A phenylalanine, its aromatic ring carried on a short helix, stands out in a site otherwise rich in threonine, proline and alanine. The site belongs to the target, an antibiotic biosynthesis monooxygenase from Stackebrandtia albiflava, and the binder is an antibody Fv. All structures and binding effects here are computed predictions, not experimental findings.

Target sequence: MSVVTITRFHSDAASEELVARHTALVEATRAVNPGLASTWLGRASDDAWVGVWRWEDAAALDAARRNPPAEAPAVFGLATTTPTVEEVTITDLR

Starting Fv: VH: EVQLVESGGGLVQPGGSLRLSCAASGFNLEDDEMNWVRQAPGKGLEWVGFIQELSTKETTEYSTSVKGRFTISRDNSKNTLYLQMNSLRAEDTAVYYCARLYLSGIESFWGQGTLVTVSS VL: DIQMTQSPSSLSASVGDRVTITCRASSSYWSLHWYQQKPGKAPKLLIYDVTTLESGVPSRFSGSGSGTDYTLTISSLQPEDFATYYCQQVYNGTYTFGQGTKLEIK

Predicted structure:
Amino acid sequence: MSVVTITRFHSDAASEELVARHTALVEATRAVNPGLASTWLGRASDDAWVGVWRWEDAAALDAARRNPPAEAPAVFGLATTTPTVEEVTITDLR
Amino acid sequence: EVQLVESGGGLVQPGGSLRLSCAASGFNLEDDEMNWVRQAPGKGLEWVGFIQELSTKETTEYSTSVKGRFTISRDNSKNTLYLQMNSLRAEDTAVYYCARLYLSGIESFWGQGTLVTVSS
Amino acid sequence: DIQMTQSPSSLSASVGDRVTITCRASSSYWSLHWYQQKPGKAPKLLIYDVTTLESGVPSRFSGSGSGTDYTLTISSLQPEDFATYYCQQVYNGTYTFGQGTKLEIK
Repeated sequence: MSVVTITRFHSDAASEELVARHTALVEATRAVNPGLASTWLGRASDDAWVGVWRWEDAAALDAARRNPPAEAPAVFGLATTTPTVEEVTITDLR
Repeated sequence: EVQLVESGGGLVQPGGSLRLSCAASGFNLEDDEMNWVRQAPGKGLEWVGFIQELSTKETTEYSTSVKGRFTISRDNSKNTLYLQMNSLRAEDTAVYYCARLYLSGIESFWGQGTLVTVSS
Repeated sequence: DIQMTQSPSSLSASVGDRVTITCRASSSYWSLHWYQQKPGKAPKLLIYDVTTLESGVPSRFSGSGSGTDYTLTISSLQPEDFATYYCQQVYNGTYTFGQGTKLEIK
């Protein structure tokens, strides 16, 4: 079953810097984990950010967690609040 | 100069309650995420929990070892952080630090700690 | 369930030695930091975000690592470096410390 991770954090960094680092993280993750299906990065407010990543299954997510790329600290080093993650198992996808 | 001074430690019986205070000077507590970290005698550091800054709605998070028993709060008019500890157990015996841990662009600071001893 | 394991748990070394301390994580991490603590004192941040030295930290300290394996290195041990060292990670709104590595003079 597909799994979605929803990551929330705040940052004062310029949007283009955060987007560039997020893009690098996505590319690095996909290079070694074909189970990363789709990604979104958006803003909930001026400094509040939400990343939404869909994984083909829980095994793909688990593999990414066991071998995170160096680009992950580069993104979350810009966070001014401790990031939080919610995992959602997809029961209906259209 | 930034300072964090903990107080309120002491001897308490198992099942008892205690409130720790952390007085801040040199910065406004409401602007920063603030943490409690503890260290049992002769042991390593253990994160207890945090309260986020006022602008992010002061969300709190706790380690699983204390969740449901401990509550972090802040009085911004007194620039003071609190840790309310209920249902204390012997394993809660530790030096308790208040700290501003590293986050992007924010210098870290620790207090000197206050000892809590839970013993009959 | 997040665990951090430091190796070794204690170490004896001489002034001038090269010392390495490792930290292994059980799952993914977004930031990893190293702290130094001397007896009777609060911990001090040494290295943040894996490799960046905190202001005032001597250049003999360095950090490295990726994935689940991280290393703190002291290139030439000095008398003031005898302390306990902790790695620390942040994941999903929580902080976790390693169990510590005690570094002693012999």

Numbering runs sequentially along each chain. Each variant is built on the template, meaning the best design so far. At first this is the starting Fv, which cannot be placed on the target with confidence.

Is light-chain Val50 to Ala good or bad for predicted binding? Neither. The mutation trims two methyl groups from a CDR-L2 side chain. The placement of the Fv stays uncertain with either residue, and the template keeps valine.

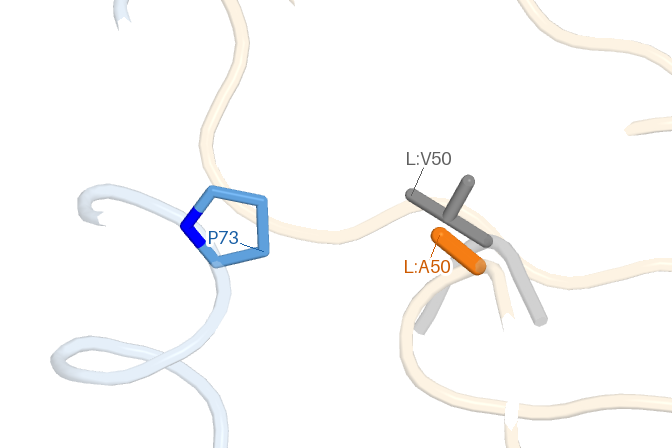
Light-chain Val50 to Ala beside target Pro73, with the old side chain gray, the new one orange and the target blue. Each close-up shows one of several predicted models, with close polar atoms joined by dashes; the discussion ignores those that don't recur across predictions.

Is the light-chain Tyr29 to Arg variant a poorer binder than the template? Yes, it is predicted to be poorer. An aromatic ring in CDR-L1 gives way to a flexible, positively charged side chain. Without a reliable pose, the cost cannot be traced to any contact.

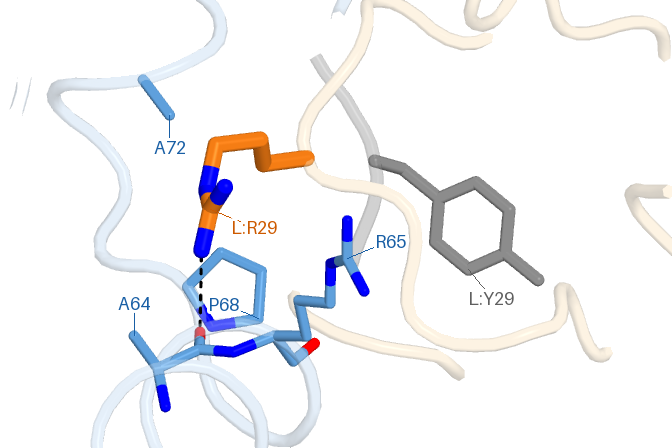
Light-chain Tyr29 to Arg, with target Ala64, Arg65, Pro68 and Ala72.

Tighter or looser binding after light-chain Gly93 to Met? Neither, really, in the prediction. This variant does take a definite pose, with the CDR-L3 methionine resting against target Thr82 and Thr84 and its backbone hydrogen-bonded to that of target Pro83. These contacts bring no overall advantage, so glycine stays.

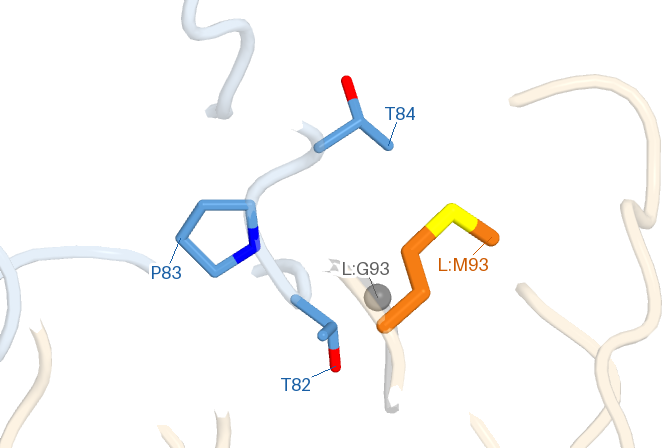
Light-chain Gly93 to Met, with target Thr82, Pro83 and Thr84.

Good or bad for binding: heavy-chain Thr56 to Asn? Bad, as modelled. This CDR-H2 position exchanges a branched, hydroxyl-bearing side chain for an amide. Both are polar, and neither design is placed securely enough to show why threonine is preferred.

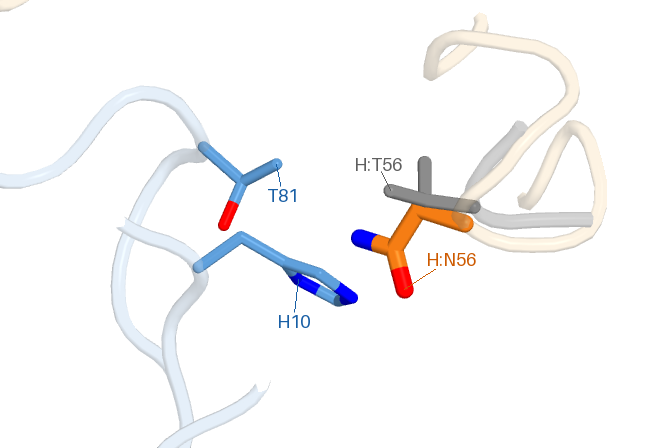
Heavy-chain Thr56 to Asn, with target His10 and Thr81.

Does heavy-chain Leu103 to Ile make a poorer binder? Yes, computed binding is poorer. The mutation preserves size and hydrophobicity in CDR-H3 but moves the branch closer to the backbone. Shape may therefore matter here, although both poses are uncertain.

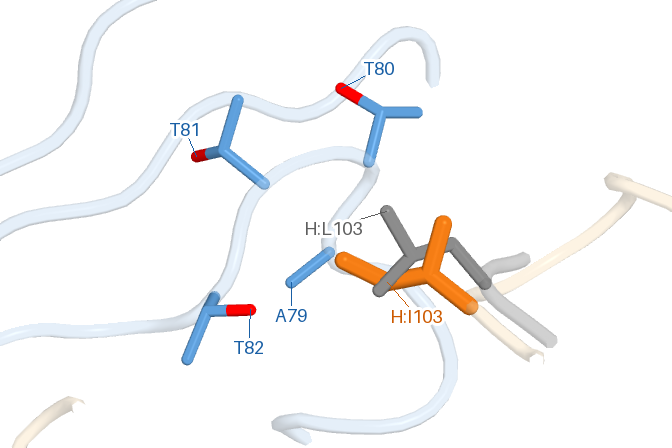
Heavy-chain Leu103 to Ile, with target Ala79, Thr80, Thr81 and Thr82.

Is binding tighter or looser after heavy-chain Thr56 to Pro? Looser, by prediction. Proline restricts the backbone and removes its amide hydrogen. Since asparagine also does worse, the loop may favor threonine's hydroxyl or branching, but there are no dependable contacts to confirm this.

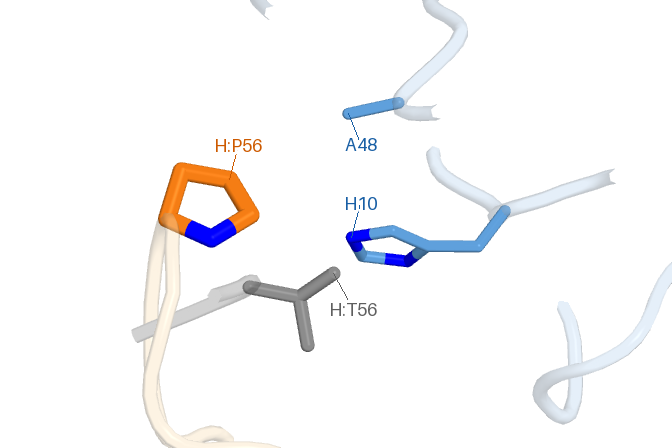
Heavy-chain Thr56 to Pro, with target His10 and Ala48 and the old binder laid onto the new pose.

Is heavy-chain Ser104 to Thr good or bad for binding? It is predicted to be bad. Threonine retains the hydroxyl and adds a methyl group close to the CDR-H3 backbone. The pose remains unresolved, leaving the loss unexplained.

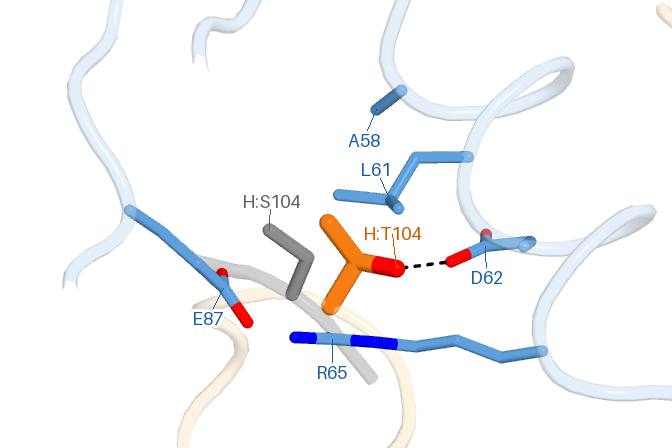
Heavy-chain Ser104 to Thr, with target Ala58, Leu61, Asp62, Arg65 and Glu87 and the old binder overlaid on the new pose.

Is the heavy-chain Ser104 to Leu variant a poorer binder than the template? Yes, in the model it is. Leucine removes the hydroxyl and adds hydrophobic bulk, again without a trustworthy pose. Two larger residues now fare worse than serine, which suggests limited room.

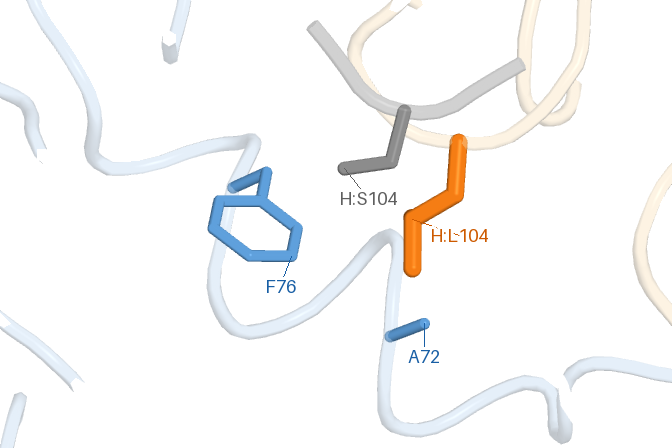
Heavy-chain Ser104 to Leu, with target Ala72 and Phe76 and the old binder superposed on the new pose.

Tighter or looser after heavy-chain Glu33 to Thr? Predicted binding is looser. This CDR-H1 side chain loses its negative charge and some of its reach. Either could matter, but no target partner can be assigned in these uncertain complexes.

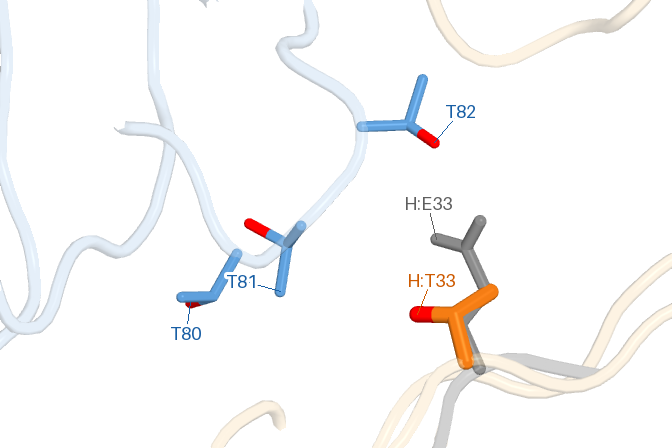
Heavy-chain Glu33 to Thr, with target Thr80, Thr81 and Thr82.

Good or bad for modelled binding: light-chain Ser28 to Leu? Neither good nor bad. The variant settles into a pose where the CDR-L1 leucine lies against target Arg65 and Pro68, both of which offer hydrocarbon surface. Plausible packing is not enough to improve on the template, which is still the starting Fv.

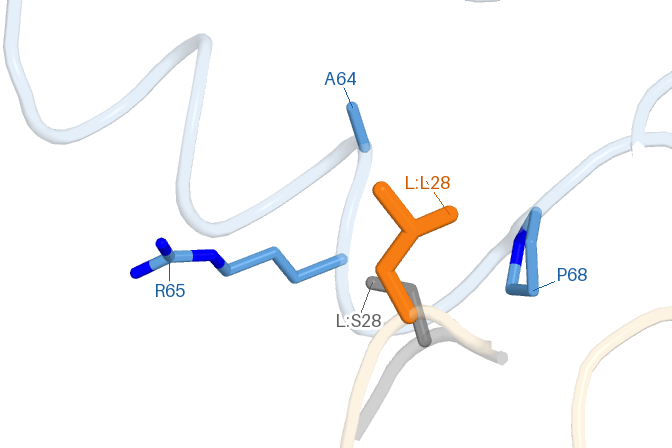
Light-chain Ser28 to Leu, with target Ala64, Arg65 and Pro68.

Is the heavy-chain Tyr102 to His variant a poorer binder? No, it is predicted to be a far better one, and it becomes the template. The Fv now has a defined pose, yet this CDR-H3 histidine makes no consistent contact with the target. Its smaller ring may help indirectly, perhaps through the shape of the loop.

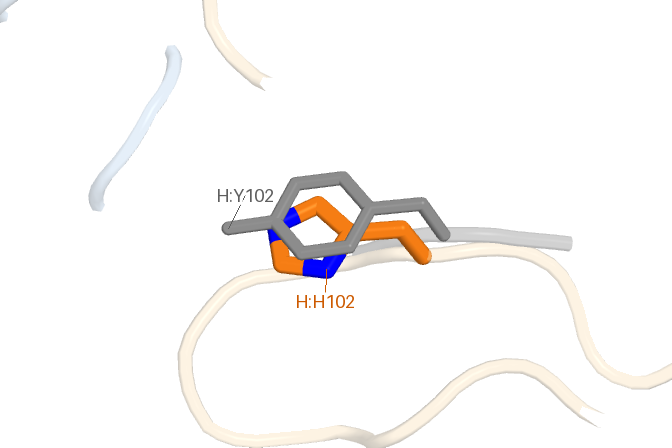
Heavy-chain Tyr102 to His, with no target residue close enough to draw.

Tighter or looser binding after heavy-chain Ser104 to Gly? Looser, as computed. In the template, serine nestles against target Leu78 and Ala79 and forms a backbone-to-backbone hydrogen bond with Ala79. Glycine keeps the bond but loses the packing, and a new contact between light-chain Trp30 and target Thr84 does not compensate. Together with the threonine and leucine results, this suggests that serine is close to the preferred size.

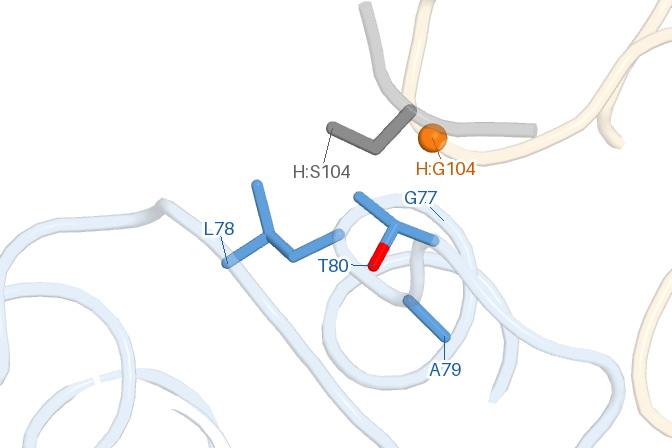
Heavy-chain Ser104 to Gly, with target Gly77, Leu78, Ala79 and Thr80.

Is heavy-chain Leu103 to Arg good or bad for predicted binding? Very bad. Leucine sits against target Thr80 and Thr81, whereas with arginine the Fv can no longer be placed reliably. A long, charged side chain probably suits this threonine surface poorly. The earlier loss with isoleucine implies that leucine's shape counts as well as its nonpolar character.

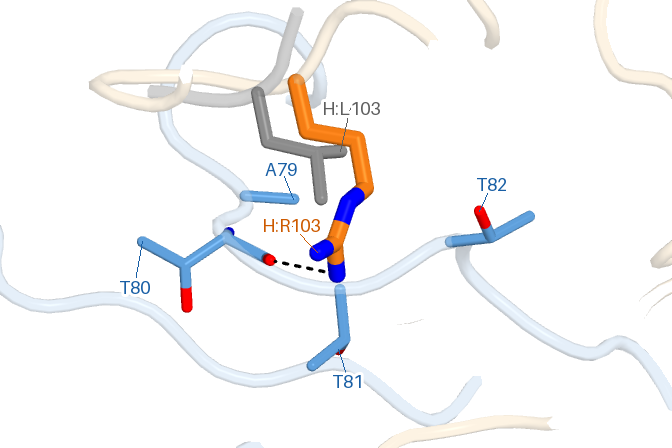
Heavy-chain Leu103 to Arg, with target Ala79, Thr80, Thr81 and Thr82.

Does heavy-chain Glu53 to Ile give a poorer binder than the template? No, the predicted binder is better, and the mutation is carried forward with heavy-chain His102. The CDR-H2 glutamate only grazes target Thr80 and Thr81, while isoleucine packs against target His10 and Thr81. Heavy-chain Thr56 loses its own contact with that histidine. The trade may pay because isoleucine can cover a ring and a threonine without the cost of stripping water from a charge.

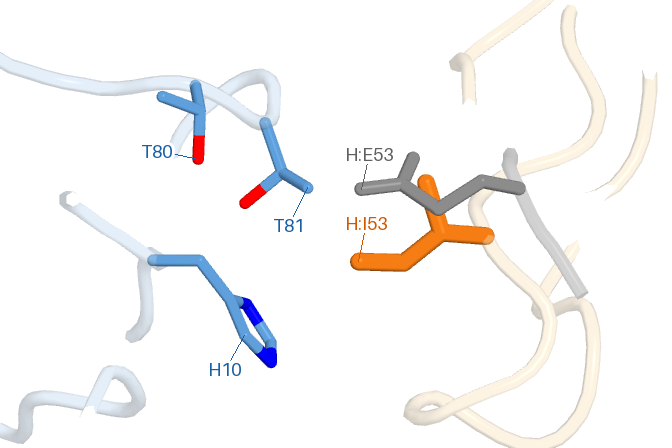
Heavy-chain Glu53 to Ile, with target His10, Thr80 and Thr81.

Is binding tighter or looser after light-chain Ser27 to Leu? Much looser, in the prediction. The CDR-L1 serine just brushes target Arg65, and leucine presses against it more fully, but heavy-chain Ile53 loses its contact with target His10. The added bulk may shift the whole Fv, so that a local gain disturbs the fit elsewhere. Serine stays.

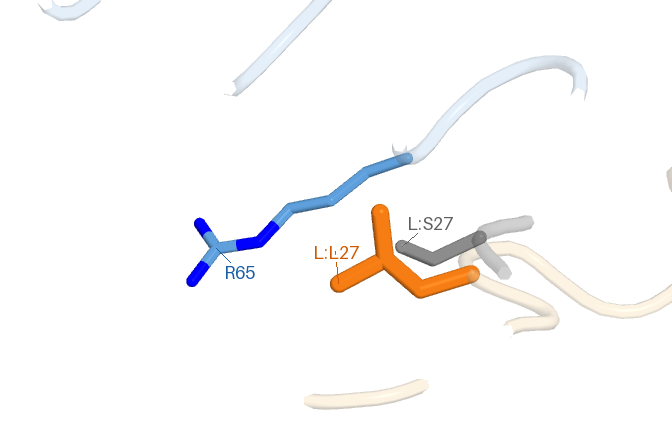
Light-chain Ser27 to Leu, with target Arg65.

Good or bad for binding: heavy-chain Leu101 to Phe? Good, by prediction, and this variant becomes the template. Neither residue holds a lasting contact with the target, so direct interactions do not explain the gain. The aromatic ring might support CDR-H3 from within the antibody.

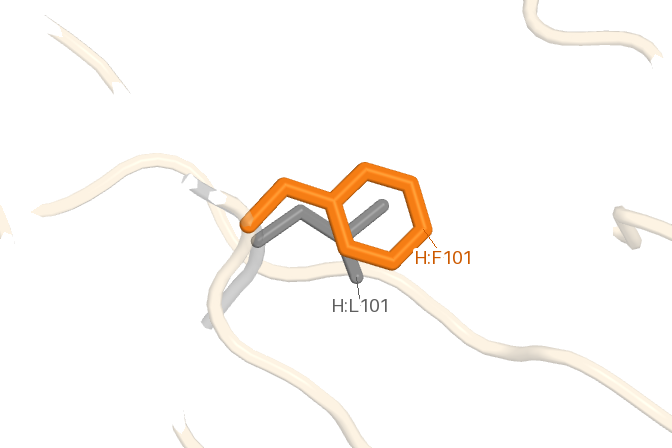
Heavy-chain Leu101 to Phe, with no target residue near enough to show.

The best design overall combines three heavy-chain mutations: Glu53 to Ile, Leu101 to Phe and Tyr102 to His. It is predicted to bind far better than the starting Fv, with moderate confidence in the modelled interface.

Final Fv: VH: EVQLVESGGGLVQPGGSLRLSCAASGFNLEDDEMNWVRQAPGKGLEWVGFIQILSTKETTEYSTSVKGRFTISRDNSKNTLYLQMNSLRAEDTAVYYCARFHLSGIESFWGQGTLVTVSS VL: DIQMTQSPSSLSASVGDRVTITCRASSSYWSLHWYQQKPGKAPKLLIYDVTTLESGVPSRFSGSGSGTDYTLTISSLQPEDFATYYCQQVYNGTYTFGQGTKLEIK

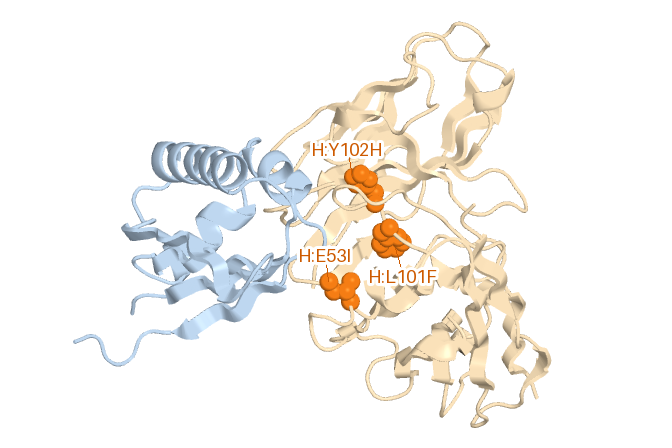
The final complex, with the target pale blue, the binder pale orange and the side chains that differ from the start as orange spheres.

The predictions favor a binder that covers target Phe76 with nonpolar groups and follows the stretch from Gly77 to Val85 with hydrogen bonds. In the final model, heavy-chain Leu103 and light-chain Trp30, Ser31 and Val90 gather around that phenylalanine. Target Thr82 is the polar center: heavy-chain Glu33 and light-chain Tyr95 hydrogen-bond to its side chain, heavy-chain Glu33 and Gln52 to its backbone, and heavy-chain Phe50 lies against it. Heavy-chain Ser104 bonds to the target backbone at Gly77 and Ala79, while light-chain Gly93 and Asn92 do so at Pro83 and Val85, respectively. Elsewhere, light-chain Ser27 and Tyr91 meet target Arg65, and light-chain Tyr29 rests on target Pro68.

On the heavy chain, the predictions favor leucine at 103, serine at 104, glutamate at 33, threonine at 56 and a hydrophobic isoleucine at 53, with phenylalanine at 101 and histidine at 102 apparently helping indirectly. On the light chain, they favor a small residue at 27 and tyrosine at 29, while the mutations tried at 28, 50 and 93 make little difference. They argue against arginine at heavy-chain 103 or light-chain 29, against enlarging or removing the side chain at heavy-chain 104, and against bulk at light-chain 27, even where it adds packing.